The target is a SnoaL-like domain-containing protein. Its binding site is built mostly from loops, with contributions from helices and strands, and mixes aromatic and aliphatic side chains with polar and charged ones.

Target sequence: MSNEADAIVSAIIAKWCAGFATLDAAALSSLYAKDAFFFGSNPKLYRGRDGVADYANGLPRWRKPSATFSEVQAAQAGPELINMGATVSFDLAGERPDLVVKMSWVIVREDGDWKIVNHHASGKAPLI

The starting design is a helical minibinder of 86 residues: GFELTEEEFEEIVRDIAETYFVDLETAREVLEDFLERFGDDLEDPEEVVEHFAYILARYGFFGVEDREVIRRLLRRFLRYYRRRRQ

The predicted pose of the binder on its target:
Amino acid sequence: MSNEADAIVSAIIAKWCAGFATLDAAALSSLYAKDAFFFGSNPKLYRGRDGVADYANGLPRWRKPSATFSEVQAAQAGPELINMGATVSFDLAGERPDLVVKMSWVIVREDGDWKIVNHHASGKAPLI
Amino acid sequence: GFELTEEEFEEIVRDIAETYFVDLETAREVLEDFLERFGDDLEDPEEVVEHFAYILARYGFFGVEDREVIRRLLRRFLRYYRRRRQ
Repeated sequence: MSNEADAIVSAIIAKWCAGFATLDAAALSSLYAKDAFFFGSNPKLYRGRDGVADYANGLPRWRKPSATFSEVQAAQAGPELINMGATVSFDLAGERPDLVVKMSWVIVREDGDWKIVNHHASGKAPLI
Repeated sequence: GFELTEEEFEEIVRDIAETYFVDLETAREVLEDFLERFGDDLEDPEEVVEHFAYILARYGFFGVEDREVIRRLLRRFLRYYRRRRQ
């Protein structure tokens, strides 16, 4: 497991969590590639930075939301491609349990930066 | 059949969105689908919880396995239902 890949992923996670904590659609969307695929908590597929911004702008305005990534694994599949898997716990305020998901990102080099090109979150409970 | 006022409907939509980490459009679709499919079948609270869980699962919502969360969310909805029957 590359120390460089871990550092890259850690930096993106930090920015993602900061953007989510303030529901900052511009900050969140800036982390994504121009033609990113985004499957989040809503059933639809969001495309690109505009799609991610639409997703973030459509979310409830929880008073103090936060996200915690754990069990983070990063694997560099090529010089400009990183694969990430993690567990993400969302504290959405109120008197409810944290919402916990499986998360995977594919991260690529685009225009001099590392960007999320594929984002997939899913629930942990089996349907079958 | 049972009908919610516009204010009651939107209140429940917001509760769904906040509880399940979805946007208002998706939450509205869930509530509309639930009422269309099960709106004439609301007598048994335990069945209502399972019907709602079924709809949430079909929309791919996270955390549907925790029925107590669903039961708590539906408490207001069921209060409106019972009030209308009187």

At the outset, the binder meets the target through Glu18 in helix 1, Phe21 and Asp23 in the following loop, Thr26 in helix 2, Phe62 and Glu65 in a later loop, and Val69 and Arg72 in helix 4. Each round mutates the baseline, meaning the best design so far. All structures and binding effects here are computed, and would need experiments to confirm them.

Give a verdict on binder phenylalanine 21 to valine: is predicted binding tighter, looser or the same?

Prediction: Much looser. Phe21 nestles among the target's Phe20, Ser41, Leu59, Trp62, Phe90, Leu92 and Leu99, with a backbone hydrogen bond to Ser41. The valine variant has no reliable bound structure, probably because its short, branched side chain cannot fill this hydrophobic pocket.

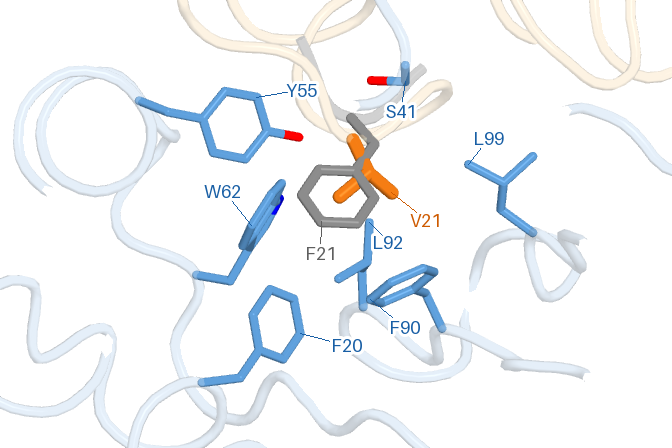
Phenylalanine 21 to valine, with the old side chain gray, the new one orange, and target residues including Phe20, Trp62 and Phe90 blue. These views use one predicted model apiece and draw its polar contacts as dashes; only those that persist from model to model count as bonds in the text.

What is the expected effect of binder phenylalanine 21 to tyrosine?

Prediction: Expected to diminish binding greatly. The binder can no longer be placed with confidence. Tyrosine adds only a hydroxyl, which suggests that the pocket lacks either room or a hydrogen-bonding partner for a polar tip.

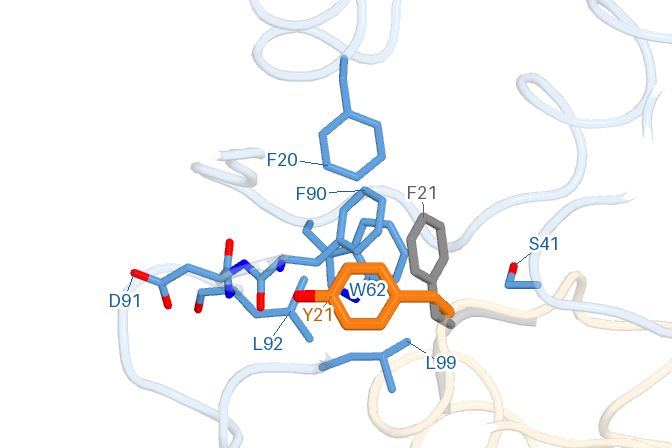
Phenylalanine 21 to tyrosine, with target Phe20, Trp62, Phe90 and Leu92.

Would alanine 17 to arginine make a stronger or weaker predicted binder?

Prediction: Much weaker. Ala17, in helix 1, only grazes the target's Pro60 and Trp62, and arginine yields no convincing complex. A long, charged side chain may crowd the helix's approach to this target loop.

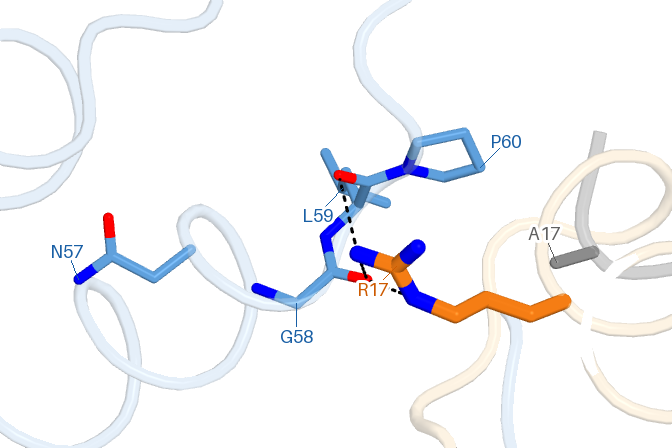
Alanine 17 to arginine, beside target Asn57, Gly58, Leu59 and Pro60.

Is modelled binding tighter, looser or the same with binder valine 22 to arginine?

Prediction: Looser. This loop valine lightly touches the target's Ser41, Asn42 and Pro60. With arginine the binder's placement becomes uncertain, perhaps because the spot suits a compact, nonpolar residue.

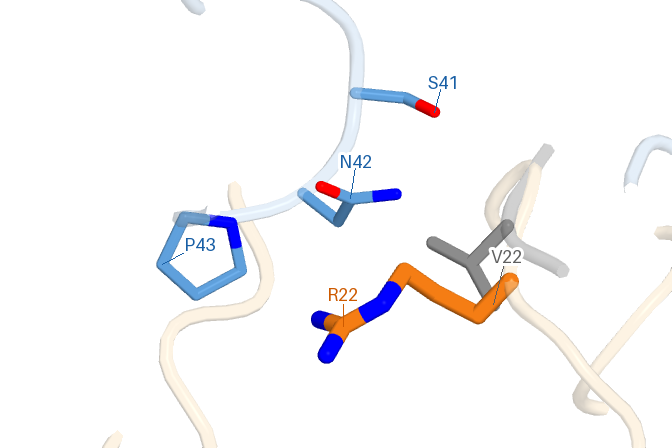
Valine 22 to arginine, near target Ser41, Asn42 and Pro43.

How is binder glutamate 65 to valine expected to affect binding?

Prediction: Expected to diminish it sharply. Glu65 rests against the target's Ala125, whereas the valine variant has no dependable fit. That modest contact does not explain so large a loss, though the binder's loop may prefer a polar residue here.

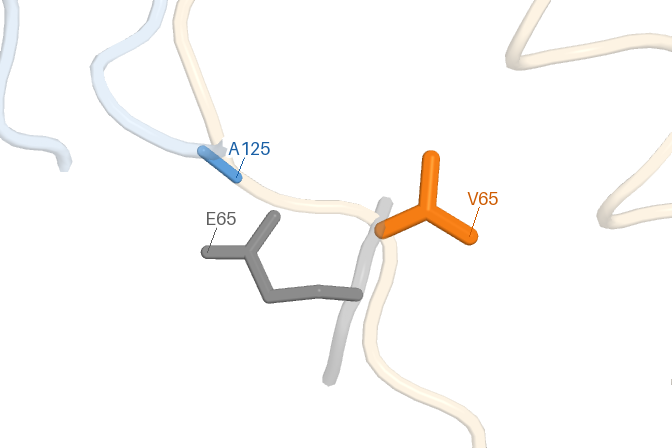
Glutamate 65 to valine, overlaid on the earlier design's pose beside target Ala125.

If valine 64 to isoleucine is made, would you expect a stronger or weaker binder?

Prediction: Neither; comparable to before. The binder's loop residue Val64 makes no lasting contact, and the slightly larger isoleucine just brushes the target's Leu127. That touch seems too light to matter, and the baseline keeps valine.

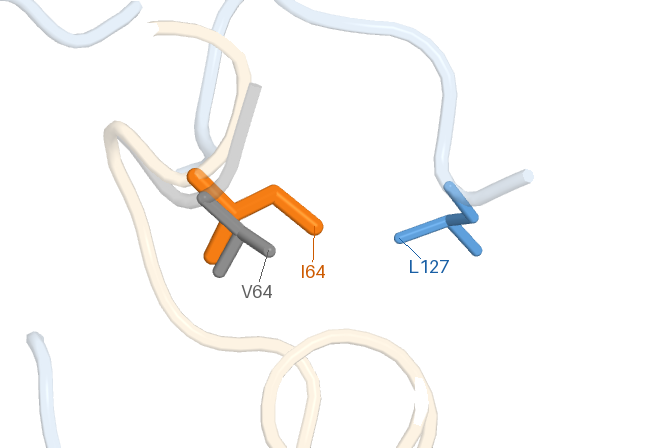
Valine 64 to isoleucine, near target Leu127.

What is the computed verdict on binder phenylalanine 21 to lysine: tighter, looser or the same?

Prediction: Far looser. No trustworthy bound arrangement remains. Lysine has the length to enter the pocket that phenylalanine occupies, but burying its charge among the target's hydrophobic side chains is likely to be costly.

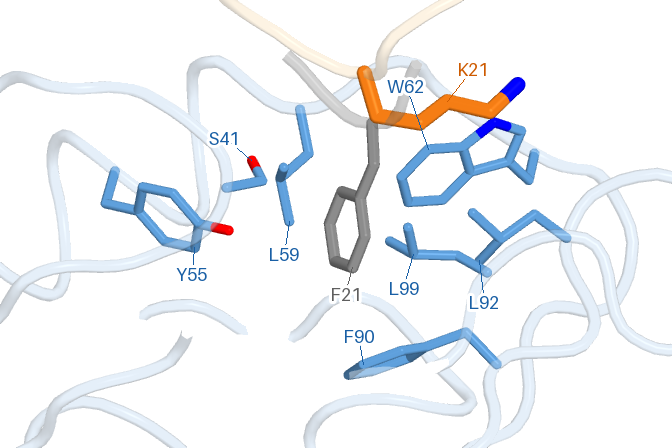
Phenylalanine 21 to lysine, with target Leu59, Trp62, Phe90 and Leu99.

In brief, what effect is expected from binder threonine 26 to valine?

Prediction: Expected to have essentially no effect. Both residues sit against the target's Pro43, suggesting that their shared shape matters more than threonine's hydroxyl. Elsewhere, binder Thr19 gains a hydrogen bond to target Arg96, while binder Asp23 loses its packing with target Asn42 and binder Arg72 its hydrogen bond to the backbone of target Glu95. The mutation is not kept.

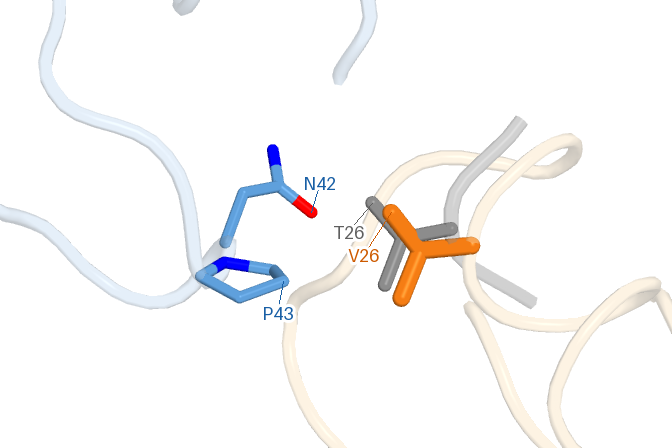
Threonine 26 to valine, beside target Asn42 and Pro43.

Is the binder predicted to be stronger or weaker after threonine 26 to glutamine?

Prediction: Much weaker. Threonine's contact with target Pro43 gives way to an uncertain placement of the whole binder. Since valine is tolerated, this helix 2 position may need a short, branched side chain, and glutamine is longer and more flexible.

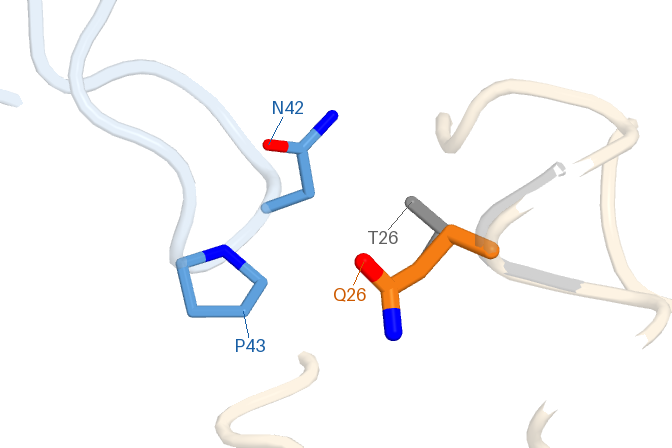
Threonine 26 to glutamine, beside target Asn42 and Pro43.

Give a verdict on binder glutamate 65 to leucine: is modelled binding tighter, looser or the same?

Prediction: Much looser. Leucine could in principle pack against target Ala125 as glutamate does, yet no well-defined complex emerges. Its extra reach over valine does not help, hinting that the lost charge or polarity matters.

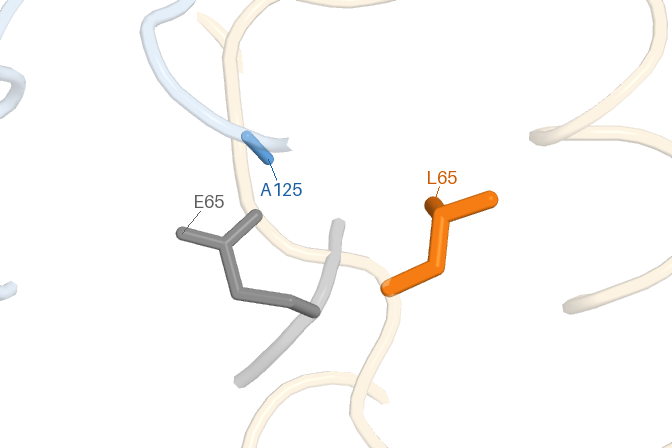
Glutamate 65 to leucine, next to target Ala125.

What is binder aspartate 66 to phenylalanine expected to do to binding?

Prediction: Expected to diminish it greatly. Asp66 makes only glancing contact with the target's Pro97, and the variant finds no reliable position. Replacing a small acid with a bulky ring may disturb the binder's loop, but the contacts leave the cause open.

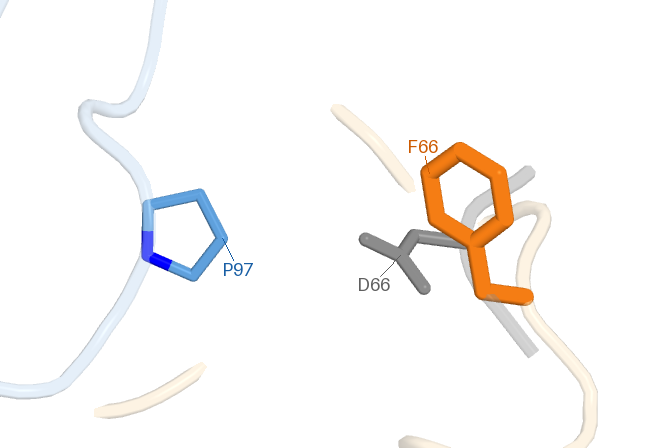
Aspartate 66 to phenylalanine, near target Pro97.

With glutamate 65 to methionine, would you expect a stronger or weaker binder?

Prediction: Weaker. Glutamate's packing against target Ala125 is again replaced by an uncertain fit. The loss is smaller than with valine or leucine, possibly because methionine is more flexible, but none of these nonpolar residues matches the acid.

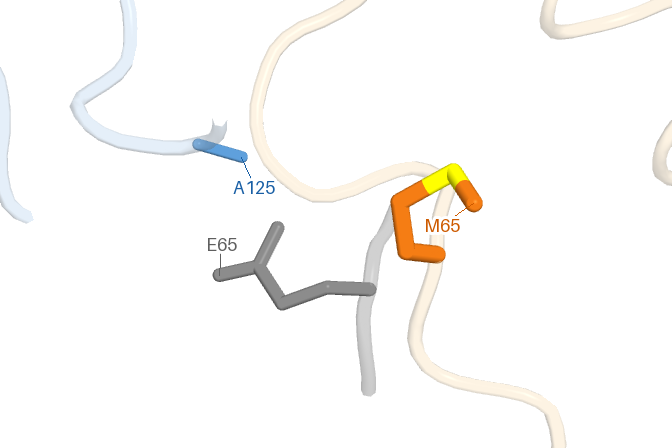
Glutamate 65 to methionine, next to target Ala125.

Does binder valine 22 to glutamine leave predicted binding tighter, looser or the same?

Prediction: Far looser. Valine skims the target's Ser41, Asn42 and Pro60, while glutamine gives no credible complex. As with arginine, a longer polar side chain may unsettle the binder loop that presents Phe21 to the pocket.

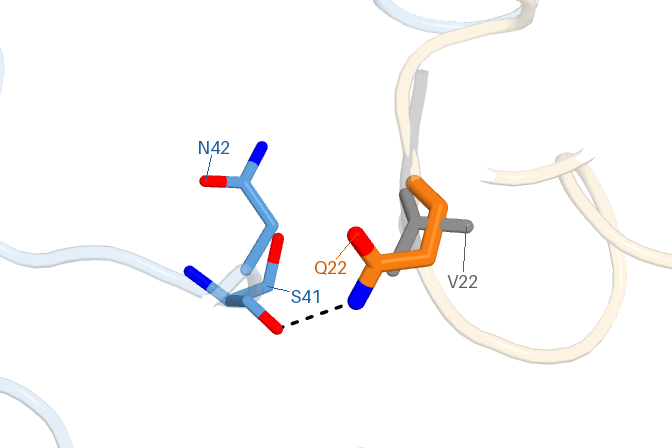
Valine 22 to glutamine, near target Ser41 and Asn42.

What is the expected effect of binder leucine 24 to glycine?

Prediction: Expected to diminish binding sharply. Leu24, in helix 2, scarcely reaches the target's Gly58, yet without it the binding mode is unresolved. Glycine removes side-chain packing and tends to destabilize helices, so the damage may lie in the binder's own fold.

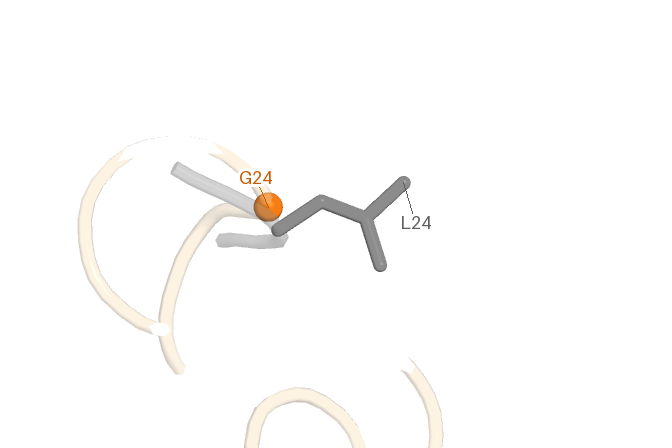
Leucine 24 to glycine, with no target residue near enough to be shown.

Would glutamate 18 to arginine give a stronger or weaker predicted binder?

Prediction: Much stronger. Glu18 lies against the target's Pro60 and Trp62, with a backbone hydrogen bond to Trp62. Arginine keeps that bond and the Pro60 contact, and adds a salt bridge to target Glu95. The Trp62 packing drops away, as does the hydrogen bond from binder Arg72 to the Glu95 backbone. Offering this target acid a positive partner in place of another acid plausibly outweighs those losses. This design becomes the baseline.

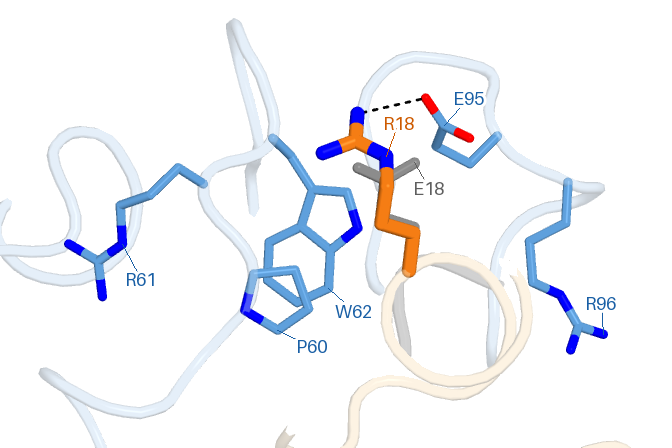
Glutamate 18 to arginine, with target Pro60, Trp62 and Glu95.

Against the Arg18 baseline, is predicted binding tighter, looser or the same with binder phenylalanine 21 to glutamine?

Prediction: Much looser. Even with Arg18 present, the binder has no secure placement. Glutamine is uncharged, but its amide probably gives up favorable interactions with water for little return in the nonpolar pocket that holds phenylalanine.

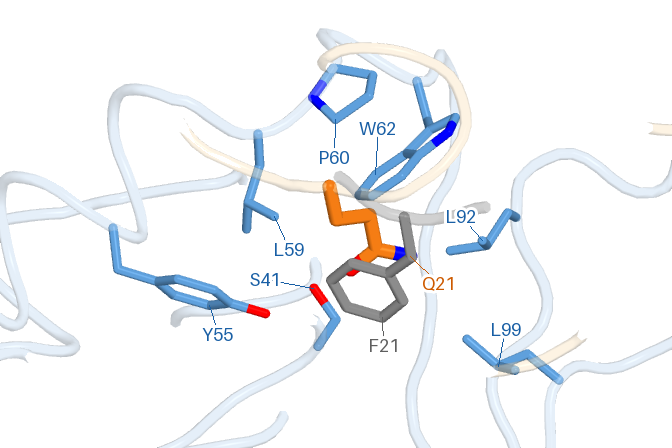
Phenylalanine 21 to glutamine, with target Leu59, Trp62, Leu92 and Leu99.

How is binder phenylalanine 21 to methionine expected to affect binding?

Prediction: Expected to enhance it. Methionine retains the packing with target Phe20, Ser41, Trp62, Phe90, Leu92 and Leu99 and the backbone hydrogen bond to Ser41, giving up the Leu59 contact. It gains no new partner, so its contacts alone do not explain the improvement. A long, flexible, nonpolar chain may adapt to the pocket better than a rigid ring. Met21 joins Arg18 in the baseline.

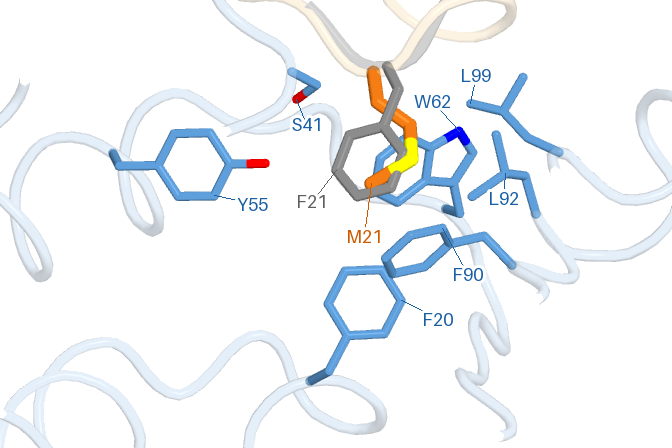
Phenylalanine 21 to methionine, with target Phe20, Trp62, Phe90 and Leu92.

If glycine 63 to glutamine is made, would you expect a stronger or weaker binder?

Prediction: Neither; comparable to the baseline. Gly63, in a binder loop, hardly touches the target's Arg96 and Leu99. Glutamine hydrogen-bonds to Arg96 and leans on Leu99, but losing glycine's backbone freedom may offset these gains. The baseline keeps glycine.

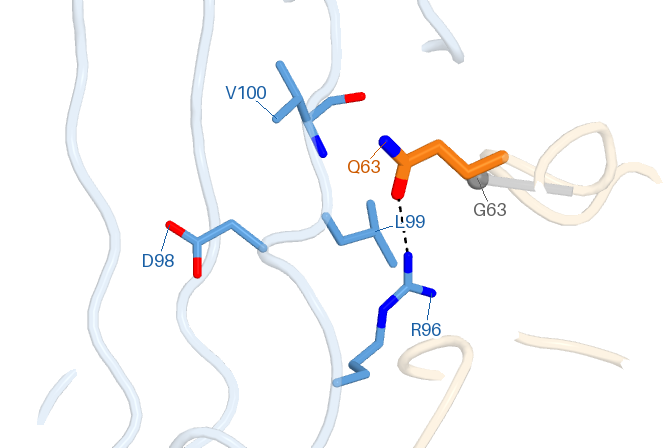
Glycine 63 to glutamine, near target Arg96, Asp98 and Leu99.

The best design overall combines glutamate 18 to arginine with phenylalanine 21 to methionine. It is predicted to bind far better than the starting design, and its interface is modelled with confidence.

Final sequence: GFELTEEEFEEIVRDIARTYMVDLETAREVLEDFLERFGDDLEDPEEVVEHFAYILARYGFFGVEDREVIRRLLRRFLRYYRRRRQ

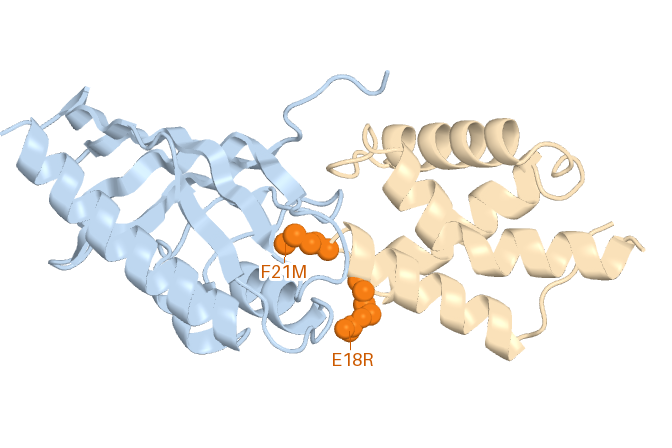
The final complex, with the target pale blue, the binder pale orange, and the mutated side chains Arg18 and Met21 as orange spheres.

Against this target, the predictions favor a sizeable nonpolar side chain at binder position 21, reaching into the pocket formed by target Phe20, Trp62, Phe90, Leu92 and Leu99. Methionine does best among those tried, followed by phenylalanine. They also favor arginine at position 18, where it can pair with target Glu95 while lying against Pro60 and, in the final design, Trp62.

Around these anchors, the predictions favor compact binder residues: alanine at 17, valine at 22, and threonine or valine at 26 against target Pro43. Binder Phe62 packs broadly on a patch that includes target Leu99, Val101 and Ala121, and binder Asp23 hydrogen-bonds to target Asn42. Binder Thr19 and Val69 meet the target loop around Arg96, and binder Ala57 meets target Leu127. No round mutates these latter positions, so their preferences remain untested.

The predictions argue against short, polar or charged residues at binder position 21, long polar ones at 17, 22 and 26, and nonpolar replacements for Glu65. They also favor keeping Leu24 and Asp66 over glycine and phenylalanine respectively, even though both make little contact with the target.